Redesigning a nanobody against the RelE toxin

The target is RelE, the toxin of a RelEB toxin-antitoxin system from Aquimarina. The site is built mainly from strands and loops, with a short stretch of helix, and it mixes charged side chains, nonpolar surface and exposed backbone.

Target sequence: MQHYILNLATHAPMGYSRVMKTIVETSEFQKQASKLLSDDERHALINLLATSPCMGDVISGTGGFRKLRFARQDKGKSGGVRAIYFYYEEKELVLIAIVYAKGTQDNLSAAQKATLHQFATAIKGAK

Starting nanobody: QVQLVESGGGLVQPGRSLRLSCAASGYTISGKFVAWYRQAPGKQRELVASIWSDGETQYADSVKGRFTISRDNGKNTVYLQMNSLKPEDTAVYYCNVNHSNYWGQGTQVTVSS

All structures and binding changes described here are computational predictions, not experimental observations. Residues are numbered sequentially along each chain, not by an antibody scheme.

In the starting binder's CDR2, W52 lies against target R69, F70, A71 and D74. Binder D54 forms salt bridges with target R69 and K102, binder E56 pairs with R69 and R82, and binder Q58 hydrogen-bonds to the backbone of R69. Binder F33 in CDR1, H99 in CDR3 and several framework residues also meet the target. Each candidate makes a substitution in the best design so far.

The first candidate is S30R, which leaves predicted binding basically where it was. Neither serine nor arginine at this CDR1 position keeps a steady contact with the target, so the added charge has no evident partner. The starting design stays.

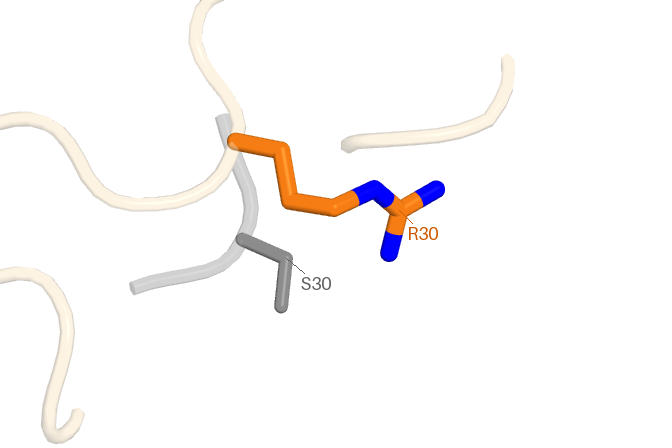
S30R, with no target residue near enough to draw; close-ups show the old side chain in gray, the new in orange and target residues in blue. Dashes in these pictures mark polar contacts in a single prediction; the text follows the consensus of the predictions, so the two can differ.

With W52Q, the modelled interaction loses strength. Glutamine still rests on target R69 and adds a hydrogen bond to the A71 backbone, but gives up the ring's packing against F70, A71 and D74. Binder E56 gains packing on R69, while binder D54 loses its salt bridge there. The new contacts apparently do not repay the losses.

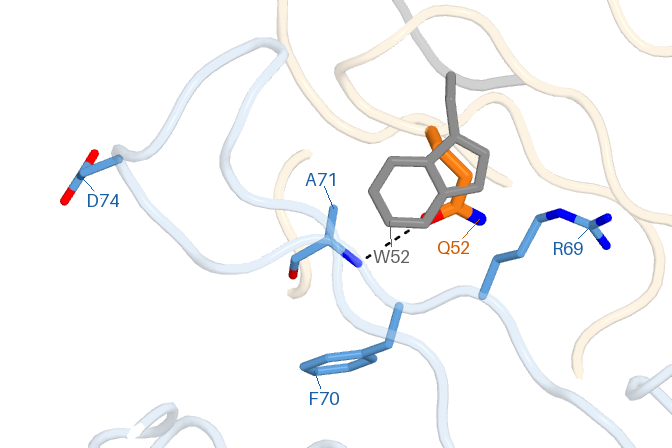
W52Q with target R69, F70, A71 and D74.

G31Y is predicted to underperform the starting design. The CDR1 glycine only grazes target D74, and tyrosine finds no lasting partner. The contacts do not explain the drop.

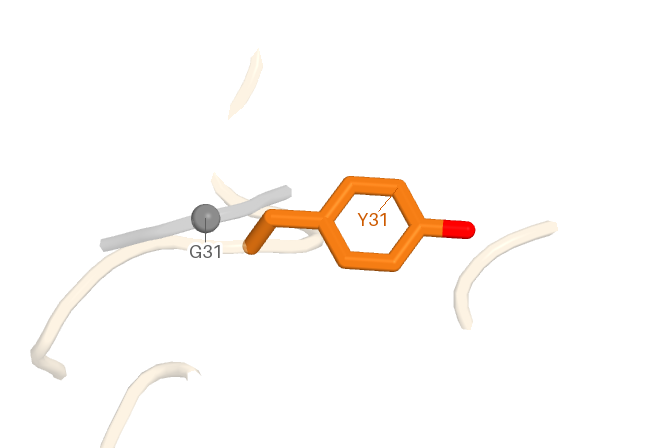
G31Y, with the old binder overlaid on the new pose and no target residue near enough to draw.

The computed affinity of Q58E sinks far below that of the start. Glutamine packs against target R69 and hydrogen-bonds to its backbone. Glutamate has a similar shape but no side-chain hydrogen-bond donor, which may be the problem. The variant has no reliable pose in which to check this.

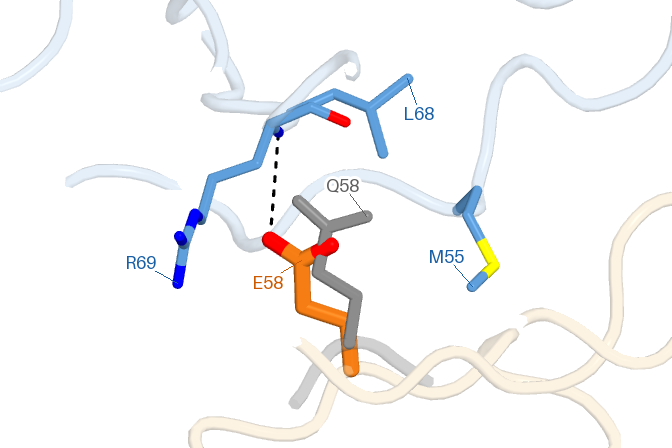
Q58E with target M55, L68 and R69.

For S50Y, the predicted consequence is a large loss of binding. This CDR2 serine sits just within reach of target M55, and the tyrosine variant cannot be placed confidently. A bulky ring may simply not fit here.

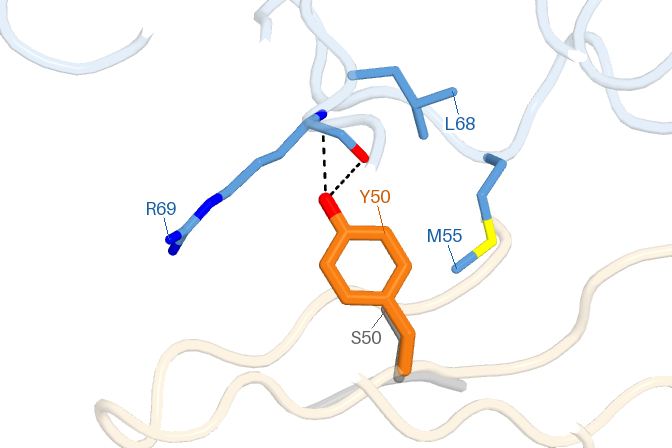
S50Y with target M55, L68 and R69.

The expected effect of D54S on binding is a large reduction. Serine removes the negative charge that pairs with target R69 and K102. That is a plausible cause, although the new complex is too uncertain to inspect.

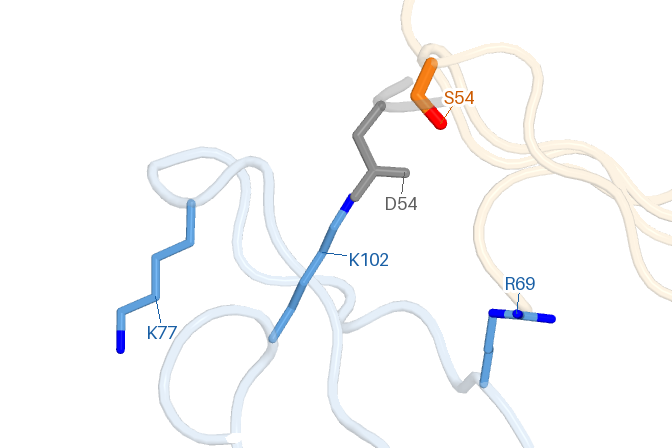
D54S with target R69, K77 and K102.

Q58S pushes predicted binding sharply downward. Serine can donate a hydrogen bond, but it is probably too short to reproduce glutamine's bond to the target R69 backbone or its packing. No dependable bound arrangement emerges.

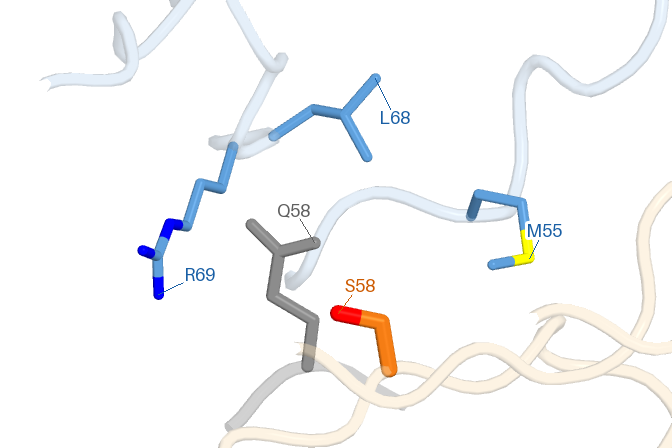
Q58S with target M55, L68 and R69.

With N98K, the modelled interaction keeps about the same strength. The CDR3 asparagine brushes target R72 and D74, and lysine brushes Q73 instead. Neither side chain seems to contribute much, and the substitution is not kept.

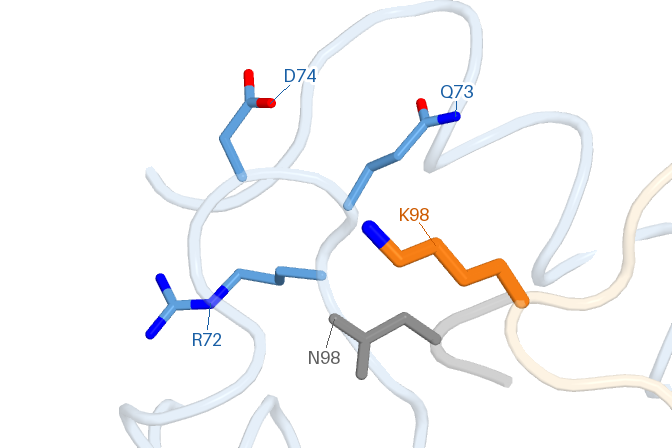
N98K with target R72, Q73 and D74.

D54Q underperforms the starting design in predicted binding. The salt bridges to target R69 and K102 give way to a faint contact with K102. Elsewhere, binder F33 gains packing on target A71, binder W52 reaches target G80, and binder Q58 bonds to the target K67 backbone. Since both neutral replacements fare worse than aspartate, the charge probably matters.

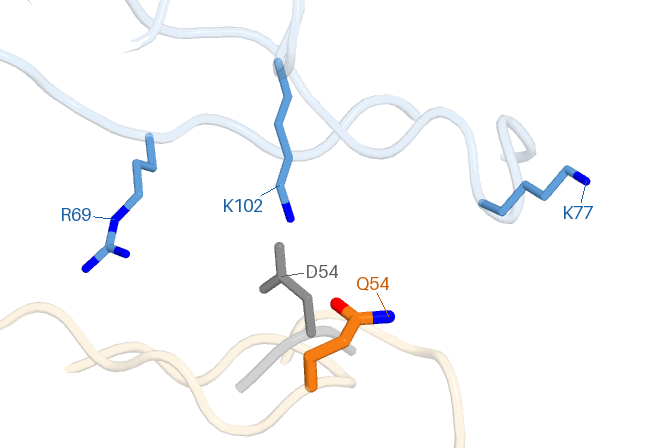
D54Q with target R69, K77 and K102.

The computed affinity of H99Y rises above that of the start, making it the best design so far. Histidine packs against target A71 and R72 and bonds to the A71 backbone, whereas tyrosine lies against F70 and A71. Contact with the aromatic F70 may outweigh the loss of that bond and of binder D54's salt bridge to target K102.

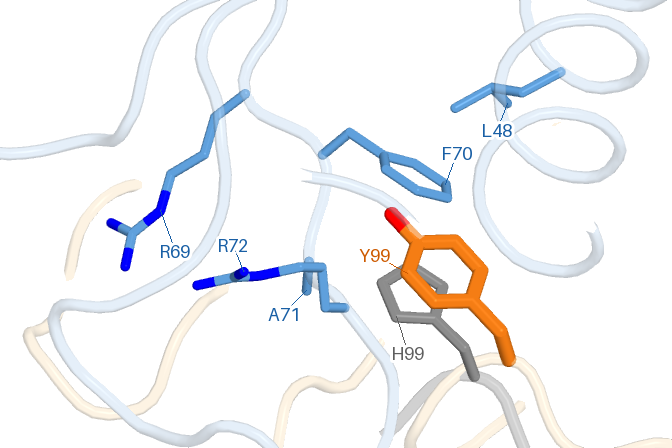
H99Y with target L48, R69, F70, A71 and R72.

Adding W52F brings a predicted gain in binding. The smaller ring keeps tryptophan's contacts with target R69, F70 and A71, and may let the surfaces settle together better. Binder Y99 now hydrogen-bonds to the target A71 backbone, binder Q44 bonds to the target L8 backbone, and binder Q58 packs against target M55. H99Y+W52F becomes the best design so far.

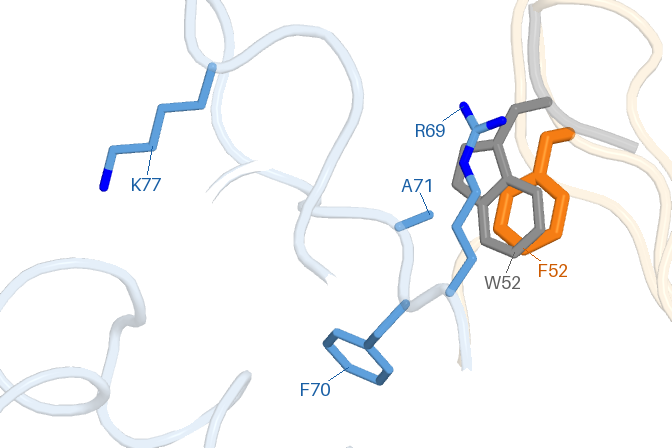
W52F with target R69, F70, A71 and K77.

Judged against that design, the expected effect of Y99R on binding is neutral. Arginine loses the packing on target A71 but keeps both the F70 contact and the bond to the A71 backbone. Its long chain and polar tip appear to stand in for tyrosine's ring and hydroxyl. Y99 is retained.

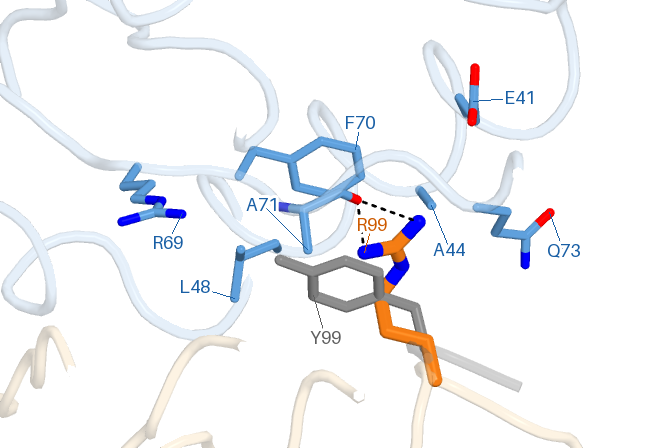
Y99R with target E41, A44, L48, R69, F70, A71 and Q73.

Y99F moves predicted binding downward. Phenylalanine still lies against target F70 and A71, but without the hydroxyl it makes no hydrogen bond to the A71 backbone. This close comparison suggests that the bond adds something packing alone cannot.

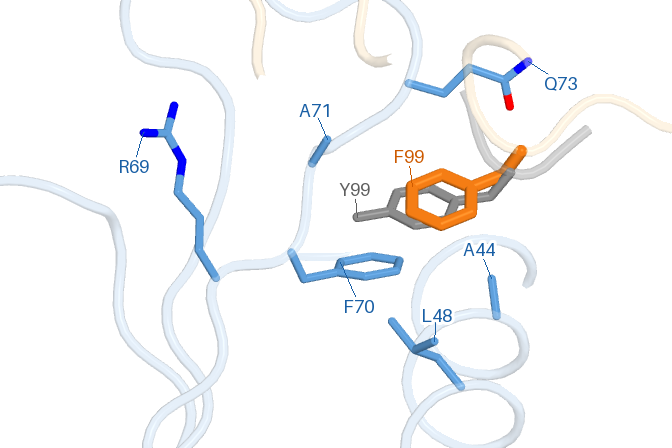
Y99F with target A44, L48, R69, F70, A71 and Q73.

With F52E, the modelled interaction weakens. Glutamate trades the packing on target R69, F70 and A71 for salt bridges with R82 and K102. Binder E56 also gains a bridge to K102, while binder D54 loses its bridge to R69. Charges are costly to remove from water, which may be why the new pairs cannot replace a ring.

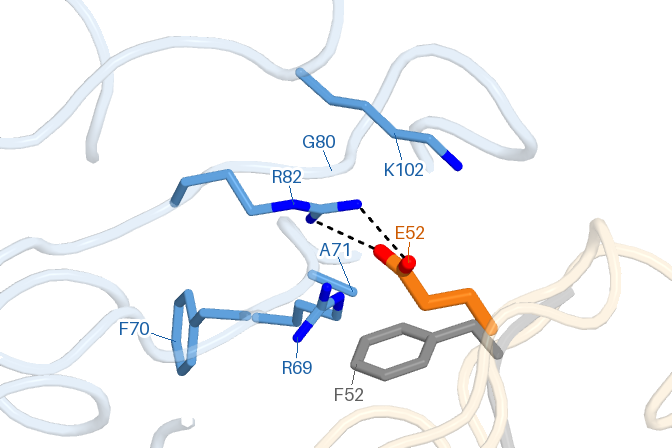
F52E with target R69, F70, A71, G80, R82 and K102.

In predicted binding, S50D parallels the best design so far and is not adopted. Aspartate, like serine, only skims target M55. Binder Q44 loses its bond to target L8 and binder Q58 its packing on M55, at no clear cost. Set beside S50Y, this suggests that size matters more here than charge.

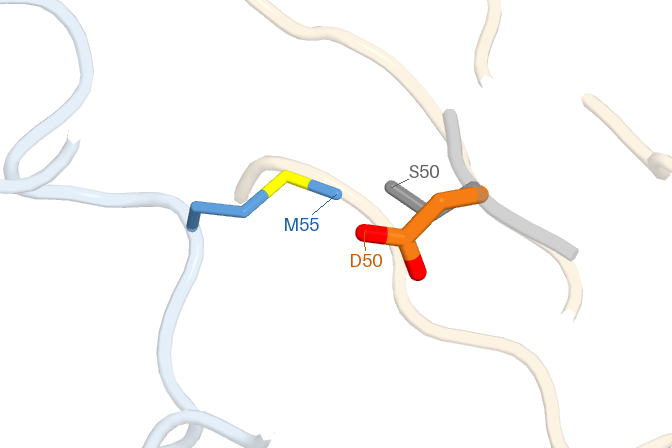
S50D with target M55.

The computed affinity of Y99E falls below that of the best design so far. Glutamate makes only glancing contact with target F70 and A71 and loses the backbone hydrogen bond, and binder Q44's bond to target L8 also goes. A carboxylate seems poorly suited to a spot that favors packing and a donor.

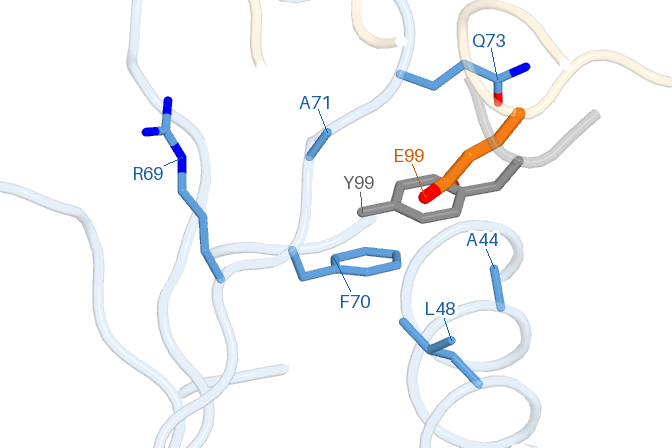
Y99E with target A44, L48, R69, F70, A71 and Q73.

For Q58F, the prediction is a large loss of binding. Glutamine fits against target M55 and R69 while bonding to the R69 backbone. Phenylalanine is bulkier and its side chain cannot make that bond. Either could be responsible, and there is no trustworthy pose to tell them apart.

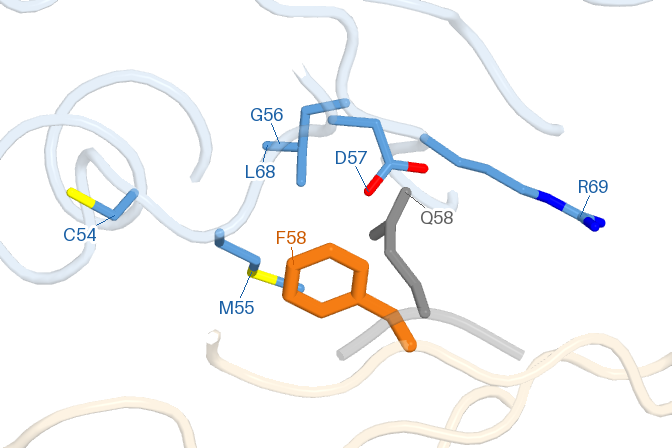
Q58F with target C54, M55, G56, D57, L68 and R69.

The expected effect of Q58T on binding is a reduction. Threonine hardly reaches target M55 and loses the contacts with R69, while binder E56 loses its salt bridge to target R82. As with serine, a short polar side chain appears to lack the reach.

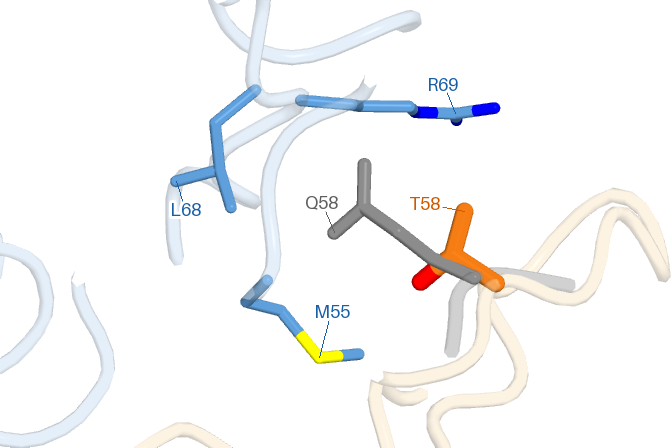
Q58T with target M55, L68 and R69.

F33M leaves predicted binding basically unchanged. Methionine rests against target A71 as phenylalanine does, though binder Q44 loses its bond to target L8. Either nonpolar side chain seems adequate, and F33 stays.

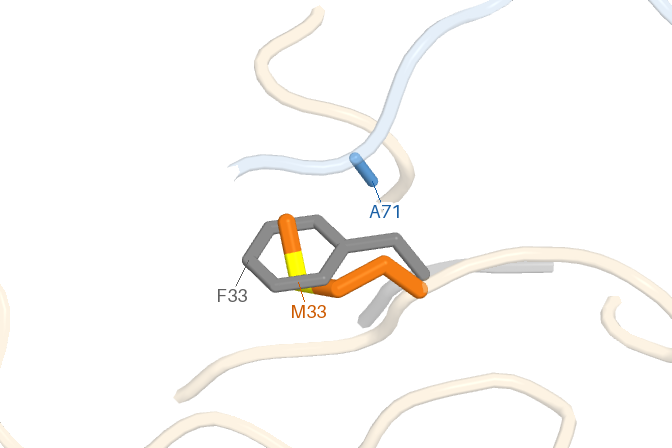
F33M with target A71.

The best design overall is H99Y+W52F. It is predicted to bind far better than the start, and its interface is modelled with confidence.

Final sequence: QVQLVESGGGLVQPGRSLRLSCAASGYTISGKFVAWYRQAPGKQRELVASIFSDGETQYADSVKGRFTISRDNGKNTVYLQMNSLKPEDTAVYYCNVNYSNYWGQGTQVTVSS

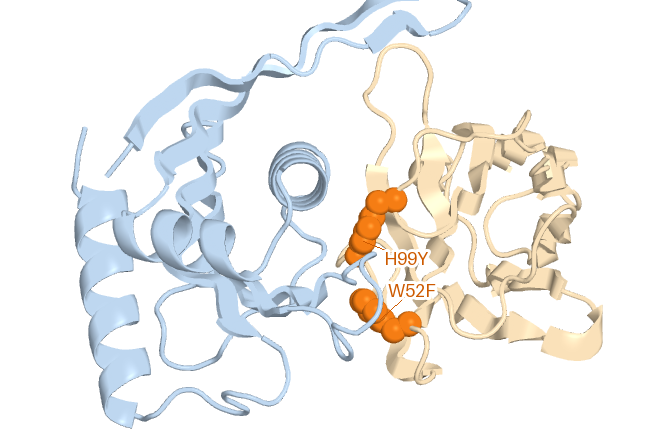
The final complex, with the target in pale blue, the binder in pale orange and the H99Y and W52F side chains as orange spheres.

The predictions favor a binder that engages target R69, F70 and A71 through both side chains and backbone. Binder position 58 is the least forgiving: glutamine appears to supply the length and hydrogen-bond donor needed at the R69 backbone, and every replacement tried does worse. Position 52 favors an aromatic ring, with phenylalanine ahead of tryptophan. Position 99 favors a side chain that both packs against F70 and bonds to the A71 backbone, as tyrosine and arginine can. Position 54 favors aspartate opposite R69.

Other contacts support the final model but are untested by substitution. Binder E56 pairs with target R69 and R82. In the framework, Q44 lies against target L8, T10 and V19, L47 covers target L48 and M55, and D61 and K64 pair with target R66 and D57, respectively.

The substitutions tried at binder positions 30, 33 and 98 make little predicted difference, as does aspartate at 50. The predictions argue against tyrosine at 31 or 50, neutralizing D54, replacing Q58, putting glutamine or glutamate at 52, and using a side chain at 99 that cannot donate a hydrogen bond.